Engineer: The target is the Xre family antitoxin of a Bacillota toxin-antitoxin system, and the binder is a nanobody.

Target sequence: MRLDLLNEKIKESGKTMVHLANAVGITREAFYKKLSGEFEFKLSEMNALVEDLRLTKEERDKIFFNEDSE

Starting nanobody: QVQLQESGGGLVQAGGSLRLSCAASGNISSILNMGWYRQAPGKEREFVAAIFSDGYTLYADSVKGRFTISRDNAKNTVYLQMNSLKPEDTAVYYCASNGPDYWGQGTQVTVSS

In silico complex, binder last:
């Protein structure tokens, strides 16, 4: 996960971590744990972030699905 | 674009303390969180602690009450104060940023019984 790219989108949006956790449908603590990499985002949670932050498909893929698996 | 430099590892007896430091440089405005992971021989790397730019802190259950993460914004440095150390805390400790997009080189912590 490219959290630096996600952080740029969060800053541009002006939205709080409390707002984002609510949009995802989880507690603020659970949201921070997923941002720390301790737990992974579920697909439904990723989709909620994509919708709330209005990410393009390219941005979503770069942030959430940036793997070295070739 | 972010460089992380760790220090403070070493050998300590059980019950002792160590303080790890991680200095960040480069594109530090992009950092949402900084924290610590550790990897013991034969185990997967595991989360230890993180501090976010808004000051929110997280700890793994295994270290709560013994370890404290803190930040000096003027120095762009994060600290891990490790108290009441146990042999099971023996591991290479990695500083990481943006959970974890960037890694330091690792510093060995060895706790002898």
């Amino acid at each position: 996960m490219r959290l630096d790219l996600l952080n740029e989108k969060i800053k541009e949006s002006g939205k709080t971590m409390v707002h984002l956790a609510n949009a995802v449908g989880i507690t603020r603590e659970a949201f921070y744990k997923k941002l720390s990499g301790e737990f992974e985002f579920k697909l439904s949670e990723m989709n909620a972030l994509v919708e709330d932050l209005r990410l393009t498909k390219e941005e979503r893929d770069k942030i959430f699905f940036n793997e070295d698996s070739e | 674009q972010v460089q992380l430099q760790e220090s403070g590892g070493g050998l300590v007896q059980a019950g002792g303390s160590l303080r790890l430091s991680c200095a960040a440089s480069g594109n530090i405005s992009s950092i949402l969180n900084m924290g610590w992971y550790r990897q013991a021989p034969g185990k997967e790397r595991e989360f230890v602690a993180a501090i976010f730019s808004d000051g929110y802190t997280l700890y793994a259950d295994s270290v709560k009450g013994r370890f404290t993460i803190s930040r000096d914004n003027a120095k762009n440095t994060v600290y891990l104060q490790m108290n009441s150390l146990k042999p099971e805390d023996t591991a290479v400790y990695y500083c990481a940023s943006n959970g974890p997009d960037y890694w330091g080189q690792g510093t060995q912590v060895t706790v002898s019984s």

How does it sit, numbering each chain sequentially?

Analyst: The structures and binding effects here, however plausible, are computed rather than measured. In CDR1, S29 makes a backbone hydrogen bond to target K11, and L32 lies against target N7, M17 and L35. CDR2 gathers F52, D54, Y56 and L58 around target Y32. Framework Y37 hydrogen-bonds to the backbone of target S36, and framework F47 meets target E38. In CDR3, N98 rests on target L3, D101 bonds to that leucine's backbone while lying near the like-charged target D4, and Y102 hydrogen-bonds to that aspartate.

Engineer: What does N98R do in CDR3?

Analyst: Predicted affinity is higher, and this variant becomes the parent. Arginine keeps the contact with target L3. Binder Y56 now reaches target R28 and binder P100 meets target D4, while binder Y37 loses its hydrogen bond. The benefit may come from these wider adjustments.

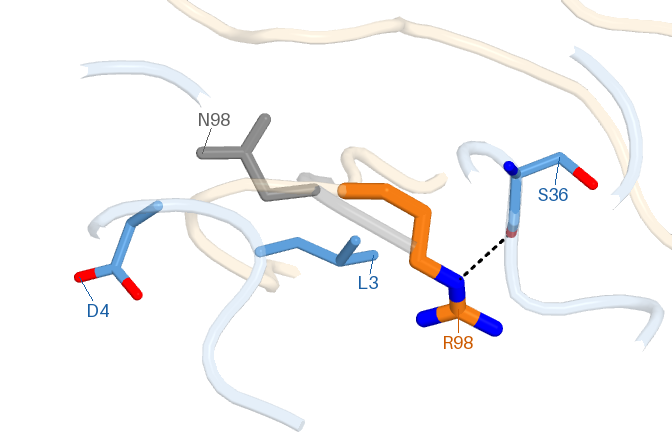
N98R beside target L3, D4 and S36, with the old side chain gray, the new one orange and target residues blue. Only one of the repeated predictions is pictured each time, with dashes for its possible hydrogen bonds; only those that persist from model to model count as bonds in the text.

Engineer: And P100I, in the same loop?

Analyst: A large predicted loss. Proline sits against target D4, whereas the isoleucine variant has no reliable placement. Proline's restricted backbone may help hold CDR3 in shape.

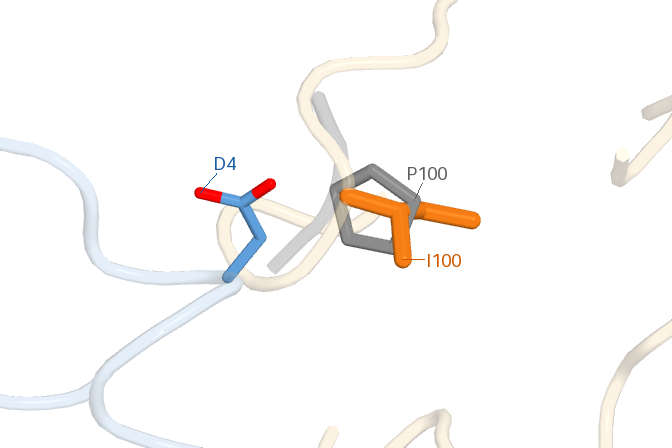
P100I beside target D4.

Engineer: What about D54P in CDR2?

Analyst: Predicted affinity is far lower. The aspartate both touches and hydrogen-bonds to target Y32. Proline has no polar side chain and constrains the loop, and either could matter, but the variant's position is too uncertain to tell.

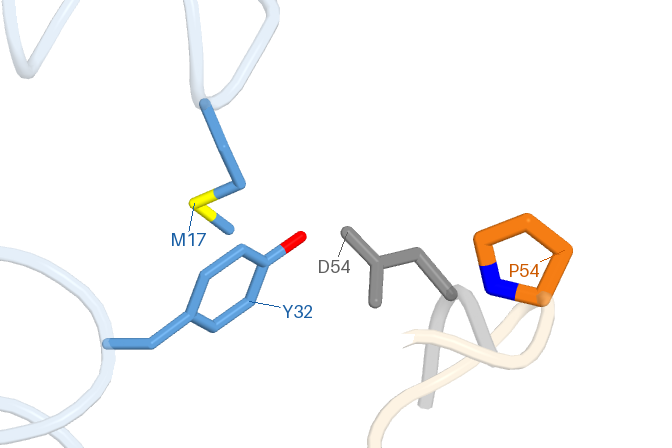
D54P with target M17 and Y32.

Engineer: How does L32F/N33P/L58A fare, across CDR1 and CDR2?

Analyst: It brings a large predicted loss, with no dependable binding geometry. In the parent, binder L32 contacts target L3, N7 and L35, binder N33 grazes target L35 and S36, and binder L58 lies on target Y32 and K33. Crowding, backbone strain and lost packing are all possible and cannot be separated.

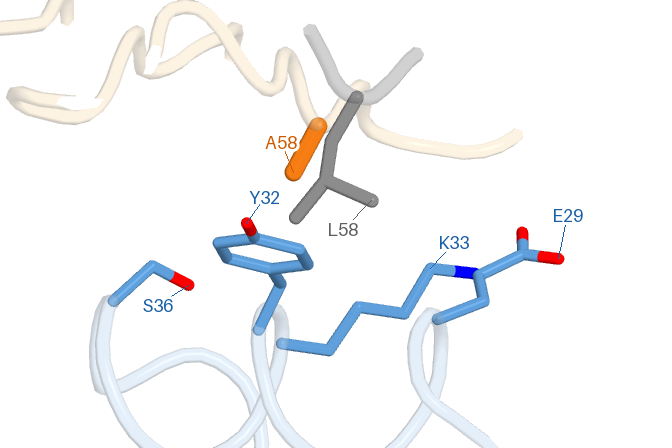
L58A with target E29, Y32, K33 and S36.

Engineer: And S30T/Y56F/P100F, one change in each CDR?

Analyst: Predicted affinity falls sharply. Binder S30 has a backbone hydrogen bond to target N7, binder Y56 covers target R28 and Y32, and binder P100 meets target D4. No convincing complex emerges with the replacements, so I cannot blame any single one.

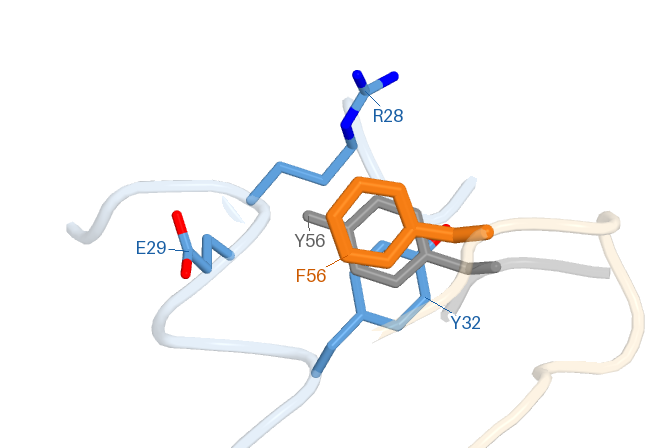
Y56F with target R28, E29 and Y32.

Engineer: What happens with L58G alone?

Analyst: Predicted affinity is lower. Glycine gives up leucine's packing on target Y32 and K33 and makes no lasting contact. The binder shifts, its F47 gaining target S36 and its Y56 leaving target R28. Leucine's nonpolar bulk seems useful against the ring and the lysine's carbon chain.

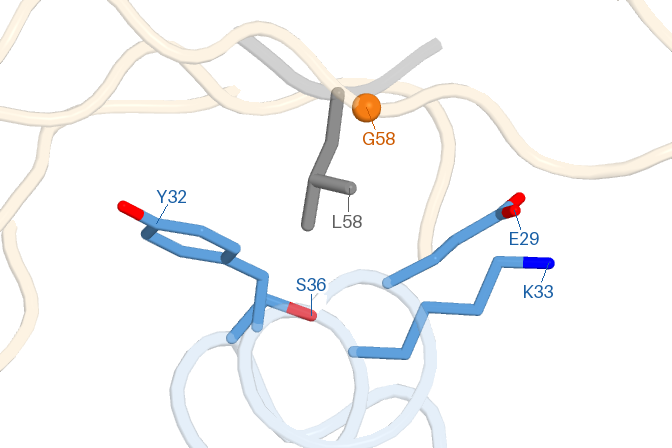
L58G with target E29, Y32, K33 and S36.

Engineer: How about Y56V?

Analyst: The predicted loss is large. Tyrosine spans target R28 and Y32, and with valine the binder cannot be placed confidently. A short, branched side chain probably cannot replace a broad ring against those flat groups.

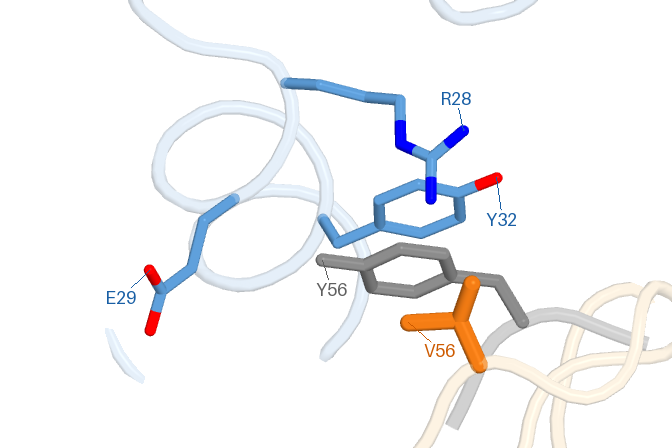
Y56V with target R28, E29 and Y32.

Engineer: What does L58H give?

Analyst: Lower predicted affinity. Histidine keeps target K33 and adds a hydrogen bond to target S36, and binder Y37 regains its bond to that serine's backbone. However, position 58 no longer lies on target Y32, and binder Y56 leaves target R28. The new polar contacts apparently do not repay the lost packing.

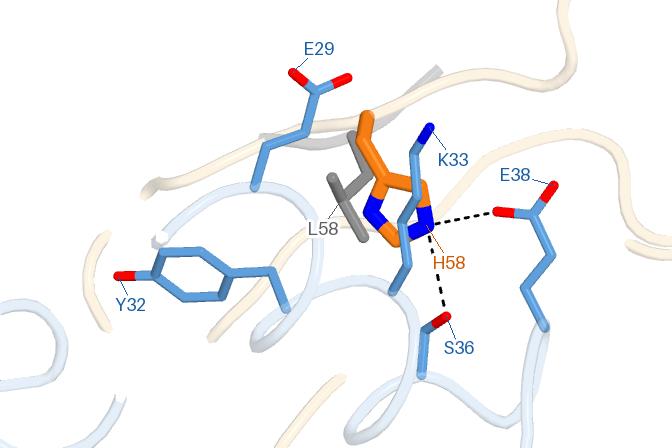
L58H with target Y32, K33, S36 and E38.

Engineer: And Y56I?

Analyst: Predicted affinity is much lower. Where tyrosine lies against target R28 and Y32, isoleucine yields no trustworthy arrangement. Taken with valine, this suggests that hydrophobicity alone is insufficient, and that tyrosine's shape or hydroxyl matters.

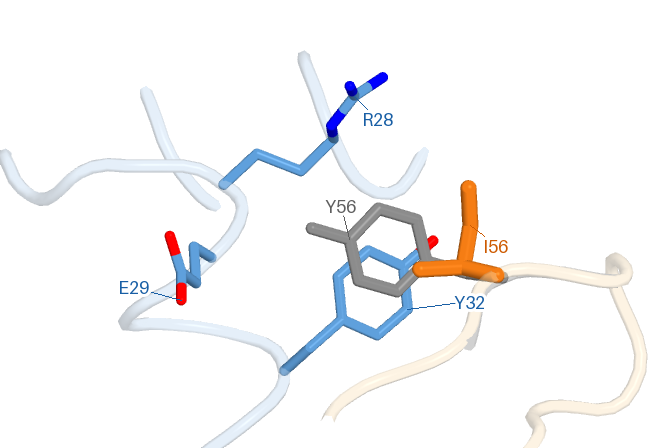
Y56I with target R28, E29 and Y32.

Engineer: Back in CDR3, what about G99V?

Analyst: That is a predicted loss. Glycine only brushes target L3, D4 and N7, while valine presses against target L3 and S36. Meanwhile binder S30 loses its bond to target N7, binder F52 leaves target L35, and binder P100 leaves target D4. Filling this space seems to displace contacts elsewhere.

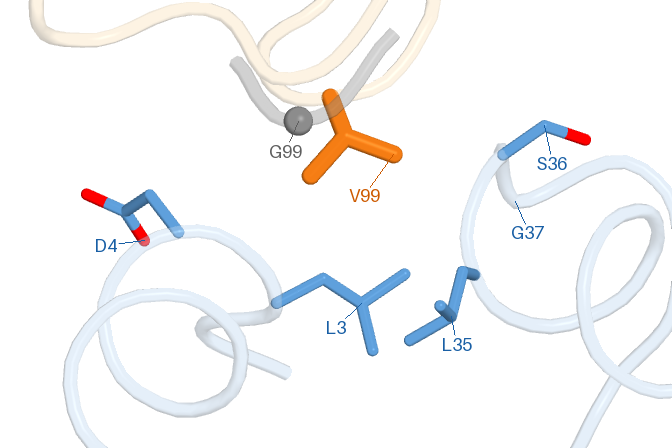
G99V near target L3, D4 and S36, with the old binder laid onto the new pose.

Engineer: How does S30F/F52L/Y56W compare with the parent?

Analyst: Its predicted affinity is lower. Binder F30 has no stable contact to replace the backbone bond to target N7. Leucine at 52 keeps target Y32 and L35 but drops S36, and tryptophan at 56 keeps target Y32 but drops R28. The binder also shifts. Each position gives something up, so any of them could contribute.

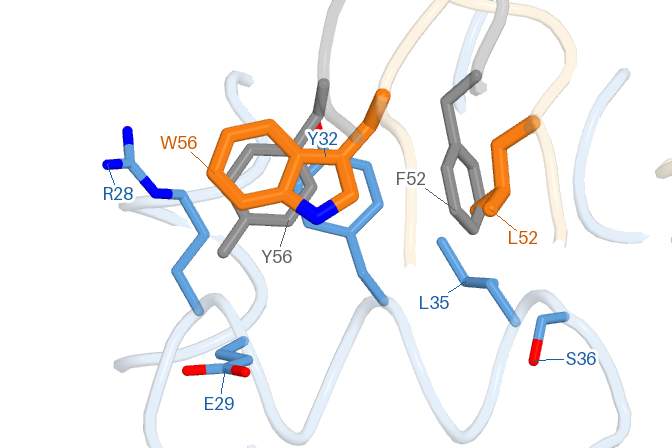
F52L and Y56W with target R28, Y32, L35 and S36.

Engineer: What comes of D101A in CDR3?

Analyst: A predicted gain, so the parent now carries N98R/D101A. The aspartate has no stable target contact in the N98R design, whereas alanine touches target E70, as does binder R98. Removing a negative charge plausibly lets that glutamate approach.

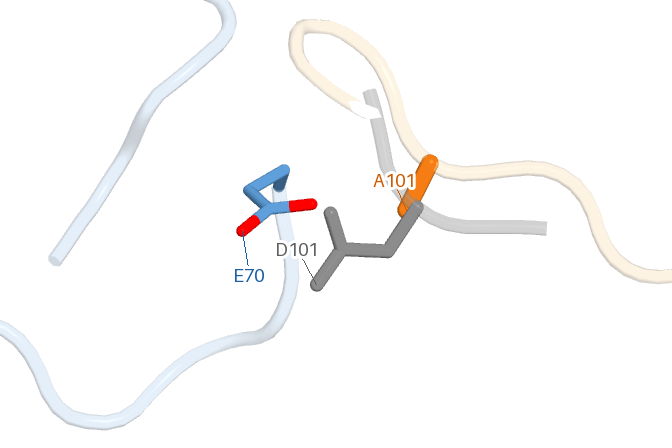
D101A beside target E70.

Engineer: And S30G/D54Y/L58F?

Analyst: Predicted affinity is far lower. In the parent, the backbone of binder S30 bonds to target N7 and K11, binder D54 bonds to target Y32, and binder L58 rests on target Y32 and K33. The variant has no well-defined placement. A looser CDR1 or two extra rings crowding CDR2 could be responsible, but the effects are not separable.

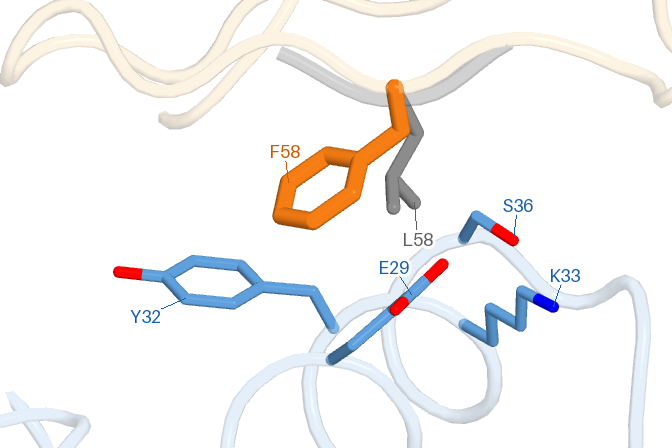
L58F with target Y32, K33 and S36, with the variant laid onto the earlier design's pose.

Engineer: What does R98N do, restoring the starting residue?

Analyst: It gives a large predicted loss. In this parent, arginine lies against target L3 and E70 and forms a salt bridge with the glutamate. With asparagine, the binder's position becomes uncertain. The shorter, neutral side chain cannot make that bridge, which may matter in this particular arrangement.

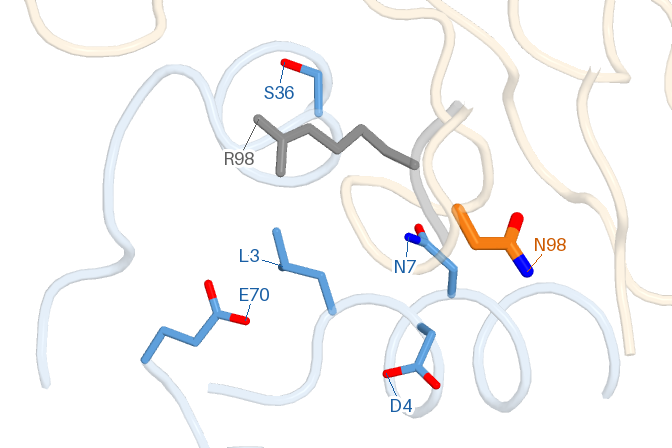
R98N with target L3, D4, N7, S36 and E70.

Engineer: How about N33L in CDR1?

Analyst: Predicted affinity is higher, and the parent becomes N33L/N98R/D101A. Asparagine only skims target L35 and S36, while leucine settles against that serine. Binder F47 and R98 also gain contact with it as binder F52 lets it go, and the arginine adds a hydrogen bond to the backbone of target L35. A nonpolar side chain of similar size seems to improve the fit at this helix end.

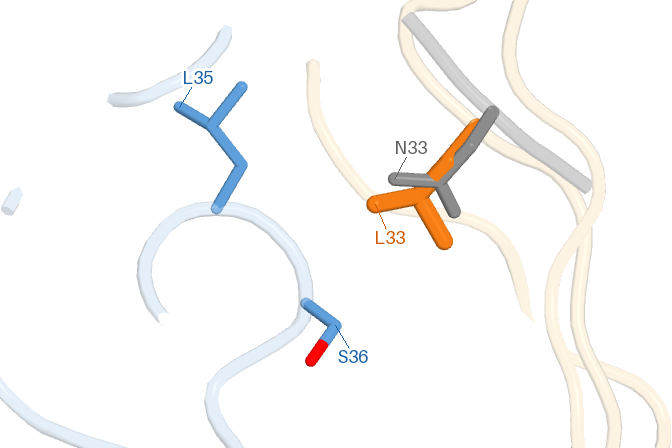
N33L beside target L35 and S36.

Engineer: And S53D in CDR2?

Analyst: A large predicted loss. Serine has no lasting target contact, and aspartate forms a salt bridge with target K11. But binder S30 loses its backbone bond to target N7, binder Y56 leaves target R28, and binder K64 loses a salt bridge with target E29. In this parent, the new charge pair apparently costs more than it brings.

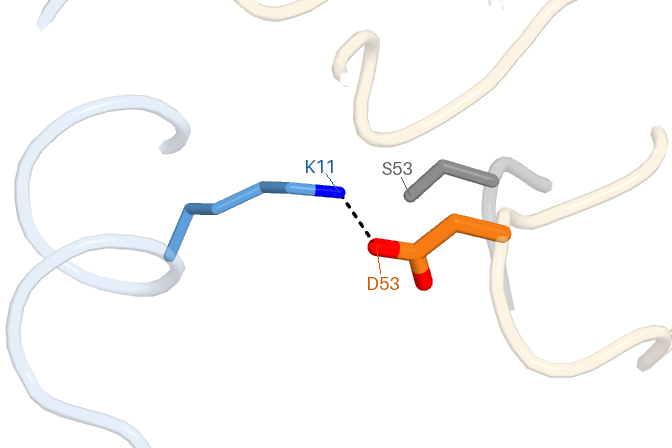
S53D beside target K11.

Engineer: What about S53D/T57I/R98N?

Analyst: Predicted affinity is higher, and all three changes are carried forward. Binder D53 again pairs with target K11, while position 57 has no persistent contact as threonine or isoleucine. At 98, arginine's contacts with target L3, L35 and S36 give way to asparagine lying against target D4 and N7, with its backbone hydrogen-bonded to both. The binder shifts, bringing its S30 onto target E8 and its L32 onto target I10 and K11.

The contacts lost with S53D alone are lost here too. Both S53D and R98N give large predicted losses singly, the latter in an earlier parent, so their value depends on their surroundings. The combination may allow a new seating that makes up for the lost contacts. No change can take sole credit, and the contacts do not explain what T57I contributes.

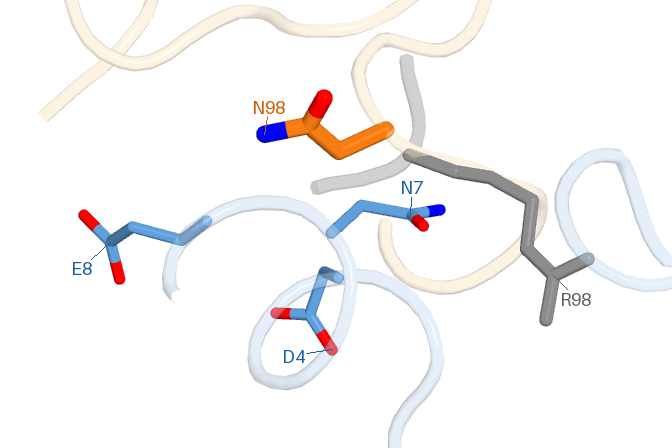
R98N near target D4, N7 and E8, with the old binder laid onto the new pose.

Engineer: What happens with L33R?

Analyst: Predicted affinity is much lower. Leucine fits against target N7 and S36, whereas arginine only grazes those residues and target L35. Binder N98 also loses its backbone bond to target D4. A long, charged side chain seems poorly suited to a spot that leucine fills compactly.

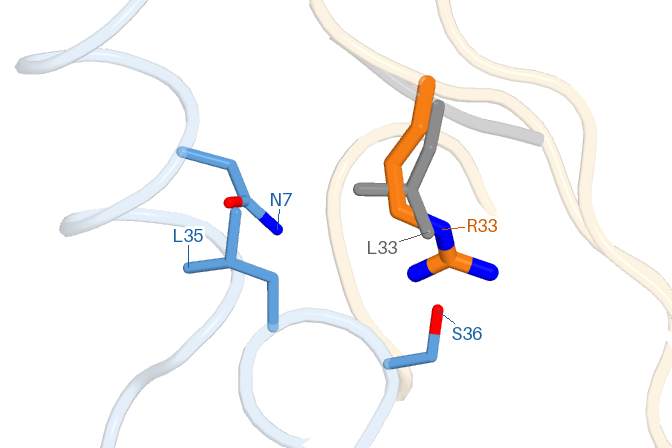
L33R with target N7, L35 and S36.

Engineer: Which design comes out best overall?

Analyst: The one carrying N33L/S53D/T57I/D101A, with position 98 back at asparagine. Its predicted affinity is far higher than the starting design's, and its interface is modelled with confidence.

Final nanobody: QVQLQESGGGLVQAGGSLRLSCAASGNISSILLMGWYRQAPGKEREFVAAIFDDGYILYADSVKGRFTISRDNAKNTVYLQMNSLKPEDTAVYYCASNGPAYWGQGTQVTVSS

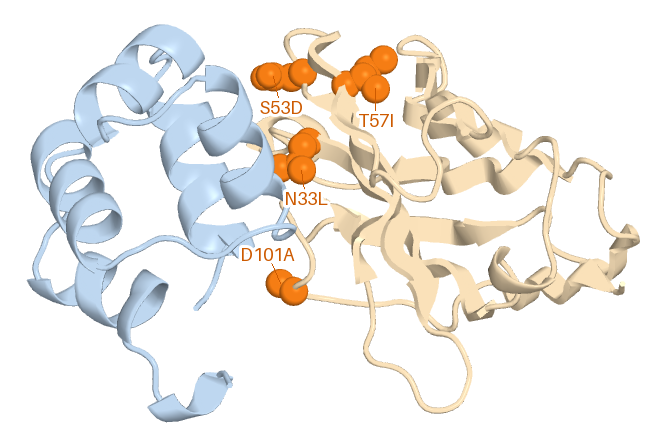
The whole final complex, with the target pale blue, the binder pale orange and the side chains that differ from the start as orange spheres.

Engineer: So what does this target want from a binder?

Analyst: The predictions favor a CDR2 that surrounds target Y32, with aromatic F52 and Y56, a hydrogen-bonding D54, and a nonpolar L58 that also covers target K33. In CDR1 they favor leucines, with L32 against target N7, I10, K11 and M17, and L33 against target N7 and S36. Framework Y37 and F47 complete the patch around target S36 and E38.

In CDR3, they favor a small G99, a rigid P100 and a neutral A101. Position 98 depends on the seating. Arginine suits the earlier one, while asparagine, bonded through its backbone to target D4 and N7, is favored together with I57 and the salt bridge from D53 to target K11.

They argue against valine or isoleucine at 56, glycine or histidine at 58, proline at 54, valine at 99, isoleucine at 100 and arginine at 33. They also caution against judging a change by one new hydrogen bond or salt bridge, since predicted affinity can fall when contacts elsewhere are given up for it.